The target is the HTH-type transcriptional regulator ImmR from Lachnospiraceae.

Target sequence: MGMAVISERLIKAREFIGHNRKSFAEMLNIPYRTITNYENGSREPGSDYILKVADVCGCTTDWLLGLSDNPRSNSSYSAIVVQENDPLLKTLCANYEGLNAEGREKLVDYSDDLIQSNKYKKFVSSGILQEKA

Starting antibody Fv, numbered sequentially along each chain: VH: DVQLQESGPSLVKPSQTLSLTCSVTGDSILFNRWSWIRKFPGNRLEYMGYVVYRGKTGYNPSLKSRISITRDTSKNQYYLDLNSVTTEDTATYYCANIVDGYWGQGTLVTVSA VL: DIVLTQSPATLSVTPGNSVSLSCRASQSVMLDLHWYQQKSHESPRLLIKYTSFRISGIPSRFRGRGRGTRFRLSINSVETEDFGMYFCQQVFENPSTFGGGTKLEIK

Predicted structure:
Amino acid sequence: MGMAVISERLIKAREFIGHNRKSFAEMLNIPYRTITNYENGSREPGSDYILKVADVCGCTTDWLLGLSDNPRSNSSYSAIVVQENDPLLKTLCANYEGLNAEGREKLVDYSDDLIQSNKYKKFVSSGILQEKA
Amino acid sequence: DVQLQESGPSLVKPSQTLSLTCSVTGDSILFNRWSWIRKFPGNRLEYMGYVVYRGKTGYNPSLKSRISITRDTSKNQYYLDLNSVTTEDTATYYCANIVDGYWGQGTLVTVSA
Amino acid sequence: DIVLTQSPATLSVTPGNSVSLSCRASQSVMLDLHWYQQKSHESPRLLIKYTSFRISGIPSRFRGRGRGTRFRLSINSVETEDFGMYFCQQVFENPSTFGGGTKLEIK
């Protein structure tokens, strides 16, 4: 097992999303010392921690484990929306990425119109929430 | 390889907004952590802030009323806006990906009347 | 904010000799301290992360140690390319802060 590789990649994965050890520990509800021990190699993380880091930080488990040189999968845009387990949102994000600049502006404008109408505001289901105006 | 390049004015008048651009080649700014750091005369470094995944930002509290870091993922660029500058904001400004250790060359910005 | 105090401000050394640079934190930063080198007219170069993790490509003559509030960067057998400024940075809490630097110069 490549302990030096996994330790280094655990550090990088956390740093990718703007967290120091202290704030990452708070976000995951895990002791600071546990994170430090995983990252310096004094304790080997279990699969549950590796899966959690991959999920929260938007990287692949293969990259964390040193089996790949690419921290991101072919579904990099799926990683952006991973916390939003919503098939419609997944489709919307894919469509957004396939549009040119004019098309993206039209999409945002339409979503604004739907919100302003109040007819489609929900307490049951929702439309677009990622980085939209 | 990843390269970062700062661009913008070298002279800004007091009370104006300092605006800088960082152009990134060799990697996508969609992910990772993209920072602004400045070095004052006398070698004092200050971490100003960053932009990450989904456009989330983190700012040095001493600057949070004046600083804005934004990005344009279609141009693979990210930006610094620092409002209401004074002569004390005279510094060399660096854009950096400190996670992977890539820094721009730095650009000196002088704030004077 | 956590203040990092580096000493000495300037260190003169003949190539081939060894040196140790000091960084002291105003409160414990645990192991969350980095070291940078900055040569004249260049951008900073990350040497060591988290006290002792040398970055790939950094010569083994650079070694970091410390814990809590006291940290040192050692350079064994200083080479001519090693002259320049050295900074420590704490990444324990926000805002991250830097030391004032130590200038390593030939003599």

All structures and outcomes here are computed predictions, with nothing measured in a laboratory.

Q: What happens in the first trial, with light-chain F92L and E93S in CDR-L3?

A: The pair is predicted to be severely damaging, so the starting design remains the baseline. Light-chain Phe92 originally rests against target Tyr32, and light-chain Glu93 forms a salt bridge with target Lys22. The variant cannot be placed reliably on the target, so its contacts are unknown, and neither substitution can be blamed alone.

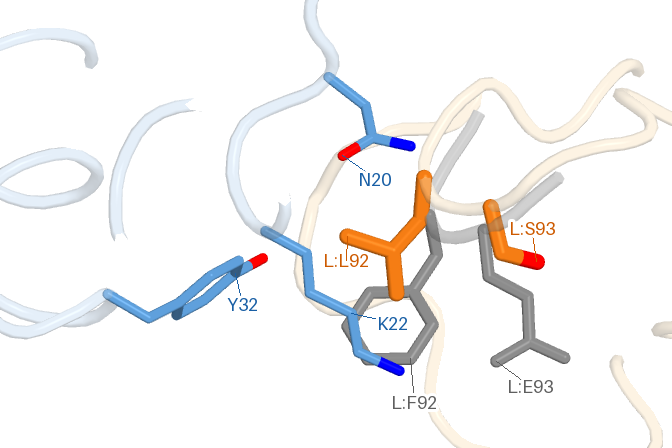
Light-chain F92L and E93S overlaid on the earlier pose, with old side chains gray, new ones orange, and target Asn20, Lys22 and Tyr32 blue. Each close-up shows one of several predicted models, with close polar atoms joined by dashes; the discussion ignores those that don't recur across predictions.

Q: How does light-chain F92Y fare on its own?

A: The modelled interaction gets stronger, and F92Y enters the baseline. Tyrosine keeps the contact with target Tyr32, adds packing against target Lys22 and makes a backbone hydrogen bond to target Asn20. Keeping an aromatic ring while engaging more of this patch probably helps, although the pose shifts and heavy-chain contacts change too.

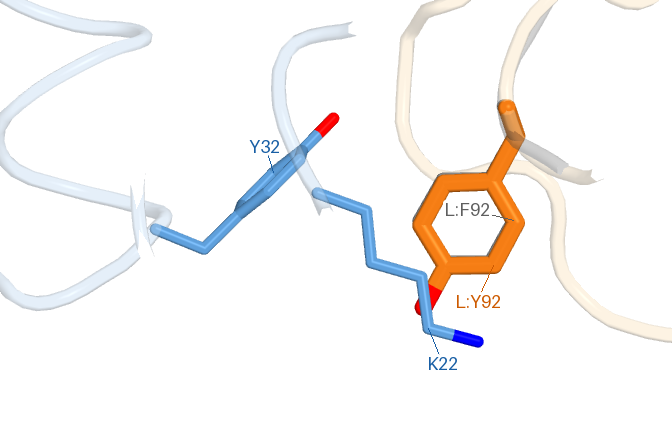
Light-chain F92Y with target Lys22 and Tyr32.

Q: What does light-chain M30L do in CDR-L1?

A: It makes the modelled interaction much weaker and is dropped. Light-chain Met30 lies against target Tyr32, whereas the leucine variant yields no trustworthy pose. A flexible, unbranched side chain may fit beside that ring better than a branched one, but there are no new contacts to confirm this.

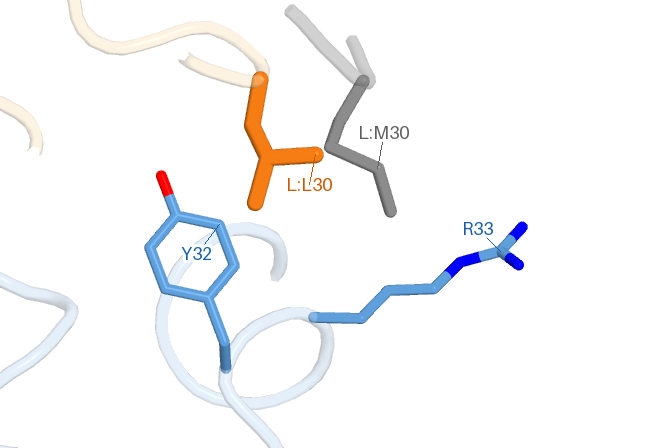
Light-chain M30L with target Tyr32 and Arg33.

Q: What about heavy-chain R33K in CDR-H1 with V99L in CDR-H3?

A: Together they are predicted to be advantageous, and both are kept. Heavy-chain Lys33 retains arginine's salt bridge to target Glu15 but gives up its contacts with target Gly18. Heavy-chain Leu99 touches the same glutamate, as valine did. The pose shifts and some other contacts disappear, so the contacts do not readily explain the gain.

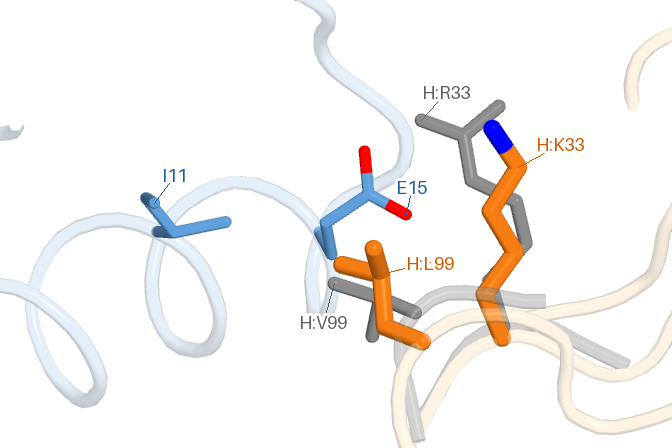
Heavy-chain R33K and V99L near target Ile11 and Glu15, with the old binder overlaid on the new pose.

Q: What follows from heavy-chain R54M in CDR-H2 and light-chain F53Y in CDR-L2?

A: The pair is predicted to be tolerated, with little net change, and the baseline stays as it is. In a shifted pose, heavy-chain Met54 reaches target Gln83 and Lys90, where arginine had no consistent partner. Light-chain Tyr53 keeps phenylalanine's packing against target Met3 and Asn40 and adds a hydrogen bond to the latter's backbone. Extra contacts need not improve a prediction.

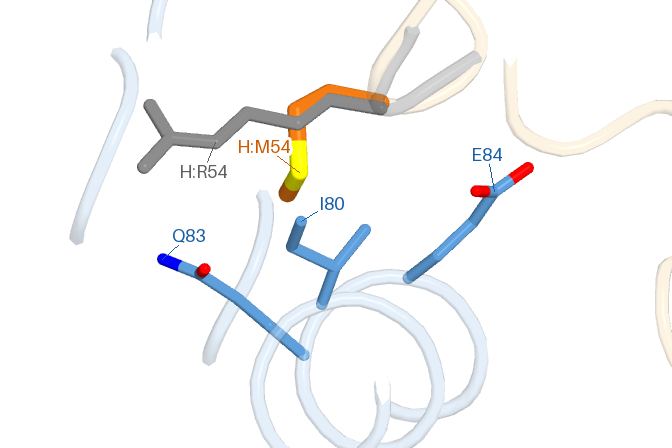
Heavy-chain R54M near target Ile80, Gln83 and Glu84, with the old binder overlaid on the new pose.

Q: How does the trial of light-chain L31E in CDR-L1 turn out?

A: This substitution is predicted to be advantageous and joins the baseline. Leucine only grazes target Arg21, Tyr32 and Thr36, while glutamate forms a salt bridge with target Arg33. An acidic side chain plausibly suits this basic neighbourhood better than an underused hydrophobic one. Elsewhere, heavy-chain Tyr53 gains a hydrogen bond to target Arg72.

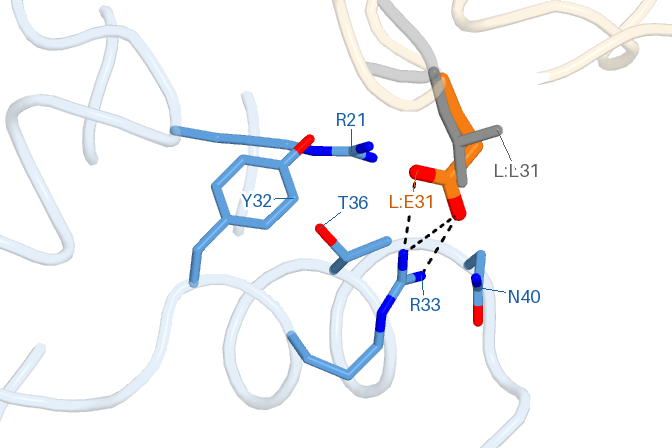
Light-chain L31E with target Arg21, Tyr32, Arg33, Thr36 and Asn40.

Q: What is the effect of heavy-chain K33T with light-chain R54Y in CDR-L2?

A: The modelled interaction gets far weaker, and neither is kept. Heavy-chain Thr33 hydrogen-bonds to the backbone of target Glu15 in place of lysine's salt bridge. Light-chain Arg54 only brushes target Met1, and its replacement finds no lasting partner. The lost charge pairing is a likely cause, though the trial does not isolate it and other contacts also rearrange.

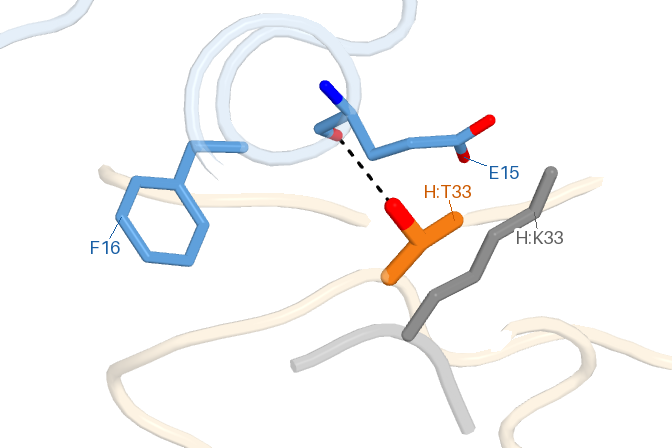
Heavy-chain K33T with target Glu15 and Phe16.

Q: And heavy-chain Y53H in CDR-H2, combined with heavy-chain L99E?

A: This combination is predicted to be damaging and is set aside. Heavy-chain His53 sits against target Ile17, losing tyrosine's links to target Phe16, Arg72 and Asp112. Heavy-chain Glu99 puts a negative charge beside target Glu15, where leucine was neutral. The pose shifts, and heavy-chain Lys33 loses its salt bridge to that target glutamate. Both repulsion and the lost tyrosine contacts may contribute.

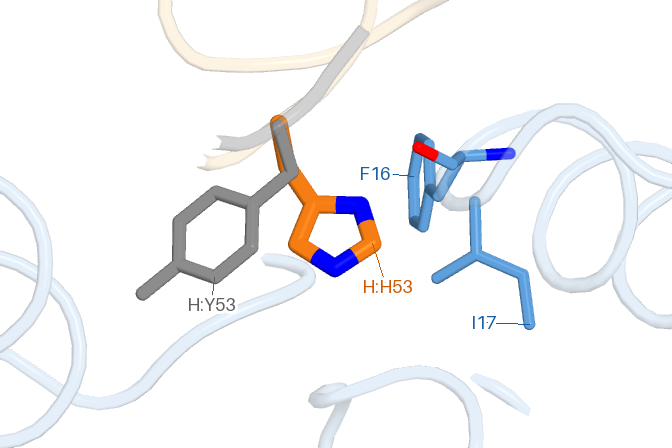
Heavy-chain Y53H near target Phe16 and Ile17, with the old binder overlaid on the new pose.

Q: What comes of heavy-chain F31Y in CDR-H1 together with heavy-chain Y53F?

A: The modelled interaction is about as strong as before, so the baseline is unchanged. Heavy-chain Tyr31 still meets target Phe16 and Arg72, though no longer Pro71. Heavy-chain Phe53 keeps the backbone hydrogen bond with target Phe16 and trades contacts with target Arg72 and Asp112 for packing against Ile17 and Ile80. The new hydrophobic contacts may offset the lost polar ones.

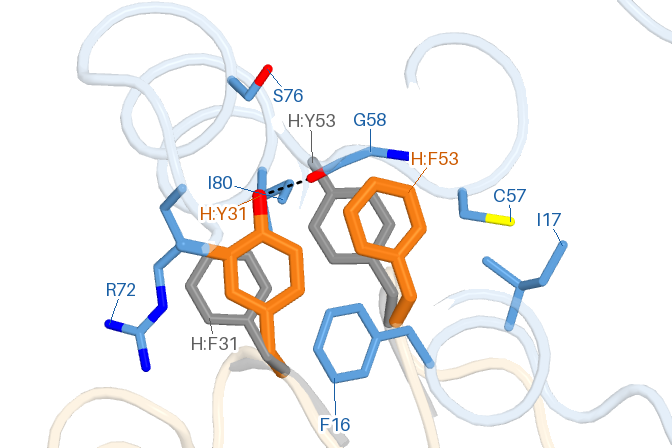
Heavy-chain F31Y and Y53F near target Phe16, Ile17, Arg72 and Ile80, with the old binder overlaid on the new pose.

Q: How do heavy-chain V52N and R54N fare in CDR-H2?

A: They weaken the modelled interaction and are not carried forward. Heavy-chain Val52 nestles against target Phe16, Ile17 and Gly18, and asparagine loses the glycine contact. Heavy-chain Asn54 hydrogen-bonds to target Arg72, replacing arginine's salt bridge with target Asp113 in the baseline. A polar amide may suit the hydrophobic patch less well than valine, but either substitution could be responsible.

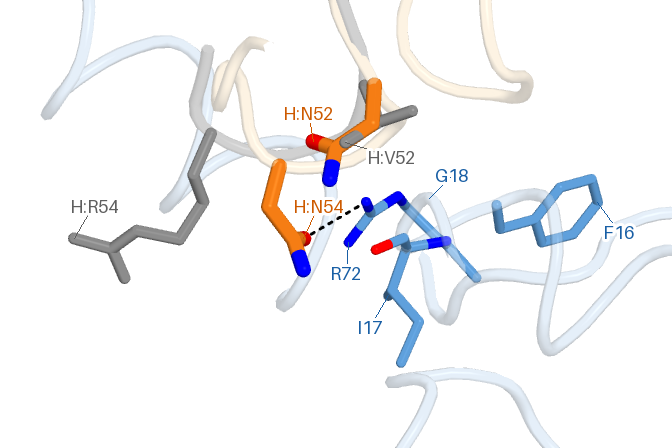
Heavy-chain V52N and R54N near target Phe16, Ile17, Gly18 and Arg72, with the old binder overlaid on the new pose.

Q: What happens with light-chain Y92T?

A: Threonine is predicted to be damaging, so tyrosine stays. The backbone hydrogen bond to target Asn20 survives, but this position no longer packs against target Lys22 or Tyr32. That suggests the large ring supplies a contact surface that a short side chain cannot.

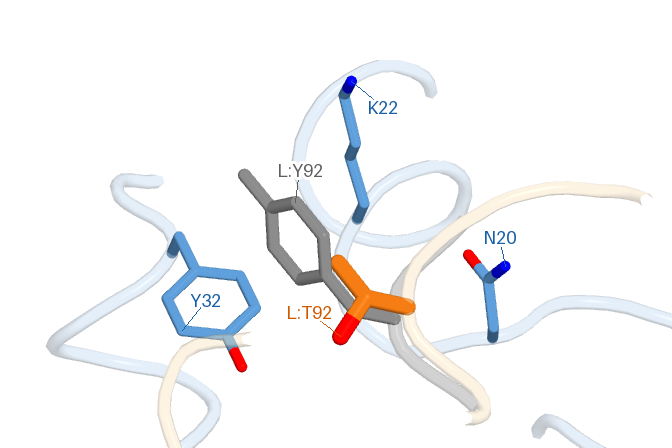
Light-chain Y92T with target Asn20, Lys22 and Tyr32.

Q: What does light-chain Y50I do in CDR-L2?

A: The modelled interaction becomes much weaker, and the substitution is discarded. Light-chain Tyr50 lies against target Ile11 and Arg21 and hydrogen-bonds to target Arg14. Isoleucine only skims Arg21, and heavy-chain Lys33 also loses its salt bridge to target Glu15. Hydrophobicity alone seems a poor replacement for tyrosine's reach, flat ring and hydroxyl.

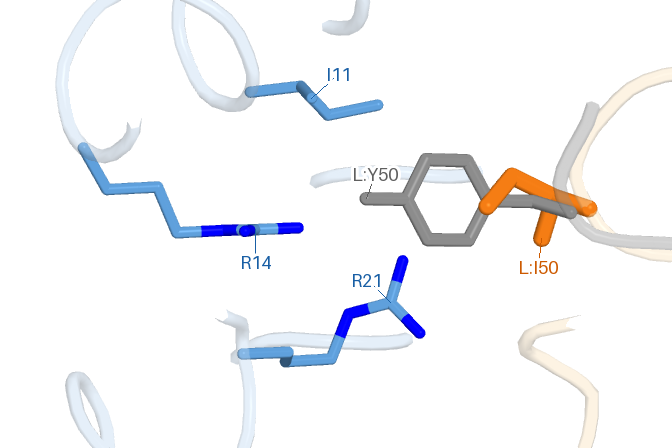
Light-chain Y50I with target Ile11, Arg14 and Arg21.

Q: What about heavy-chain Y50R in CDR-H2 alongside light-chain Y50N?

A: These are predicted to be highly damaging, and the baseline stands. Heavy-chain Arg50 preserves tyrosine's hydrogen bond to the backbone of target Gly18 but not its packing there. Light-chain Asn50 makes only glancing contact with target Ile11 and Arg21 and lacks the bond to Arg14. The pose also shifts. This fits a need for light-chain Tyr50, though the heavy-chain substitution may share the blame.

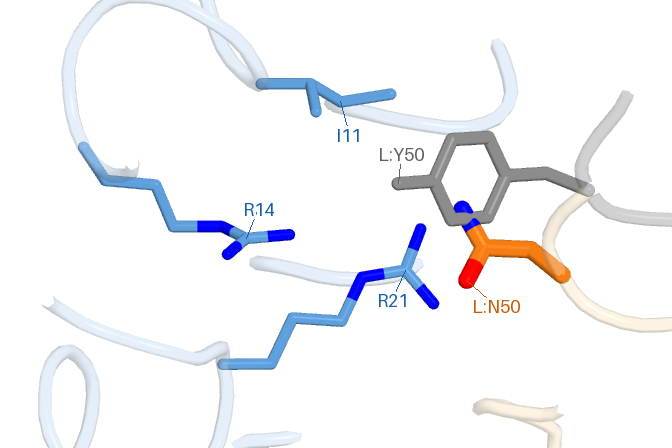
Light-chain Y50N with target Ile11, Arg14 and Arg21.

Q: What is the effect of heavy-chain Y53Q with light-chain F53M?

A: The modelled interaction gets stronger, and both enter the baseline. Heavy-chain Gln53 keeps a hydrogen bond to target Arg72 and loses target Asp112, while packing against target Phe16 and Ile17 and bonding to the backbone of target Cys57. Light-chain Met53 rests on target Ile11, where phenylalanine touched Met3 and Asn40. These flexible side chains may fit the target helix better, but neither can be credited alone.

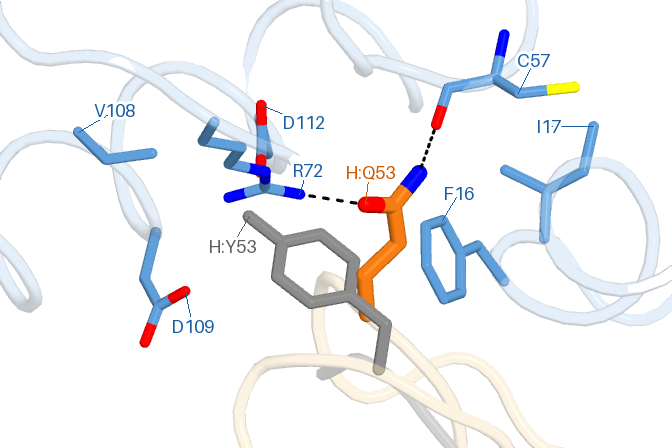
Heavy-chain Y53Q with target Phe16, Ile17, Cys57, Arg72 and Asp112.

Q: Which design comes out best overall?

A: It carries heavy-chain R33K, Y53Q and V99L with light-chain L31E, F53M and F92Y. Its modelled interaction is far stronger than the starting design's, and its interface is predicted with confidence.

Final design: VH: DVQLQESGPSLVKPSQTLSLTCSVTGDSILFNKWSWIRKFPGNRLEYMGYVVQRGKTGYNPSLKSRISITRDTSKNQYYLDLNSVTTEDTATYYCANILDGYWGQGTLVTVSA VL: DIVLTQSPATLSVTPGNSVSLSCRASQSVMEDLHWYQQKSHESPRLLIKYTSMRISGIPSRFRGRGRGTRFRLSINSVETEDFGMYFCQQVYENPSTFGGGTKLEIK

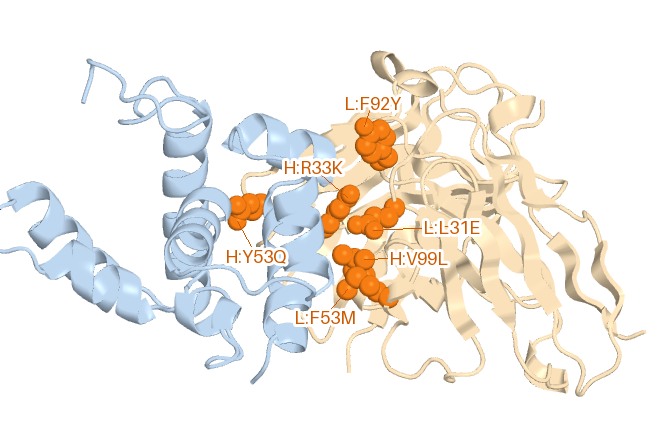
The whole final complex, with the target pale blue, the binder pale orange, and side chains that differ from the start as orange spheres.

Q: What do the predictions favor in a binder for this target?

A: On the light chain, they favor Tyr50 against target Ile11, Arg14 and Arg21, Tyr92 against target Lys22 and Tyr32, and Met30 beside that same target tyrosine. Single substitutions support each choice. Glutamate is also preferred to leucine at light-chain position 31, although its salt bridge to target Arg33 is not evident in the final model.

On the heavy chain, they favor nonpolar packing around target Phe16, Ile17 and Gly18, supplied by Phe31, Tyr50 and Val52, with Gln53 adding packing and hydrogen bonds. Target Glu15 appears to suit a positive heavy-chain Lys33 and a neutral Leu99. These preferences are less certain because they come from paired substitutions. Salt bridges complete the modelled interface: heavy-chain Asp100 with target Lys12, and light-chain Asp32, Lys49 and Glu93 with target Arg21, Glu8 and Lys22, respectively.

The predictions argue against small or aliphatic replacements for the rings at light-chain positions 50 and 92, and against leucine at light-chain position 30. More tentatively, they disfavor a polar residue at heavy-chain position 52, removing the positive charge beside target Glu15, or placing a negative one there.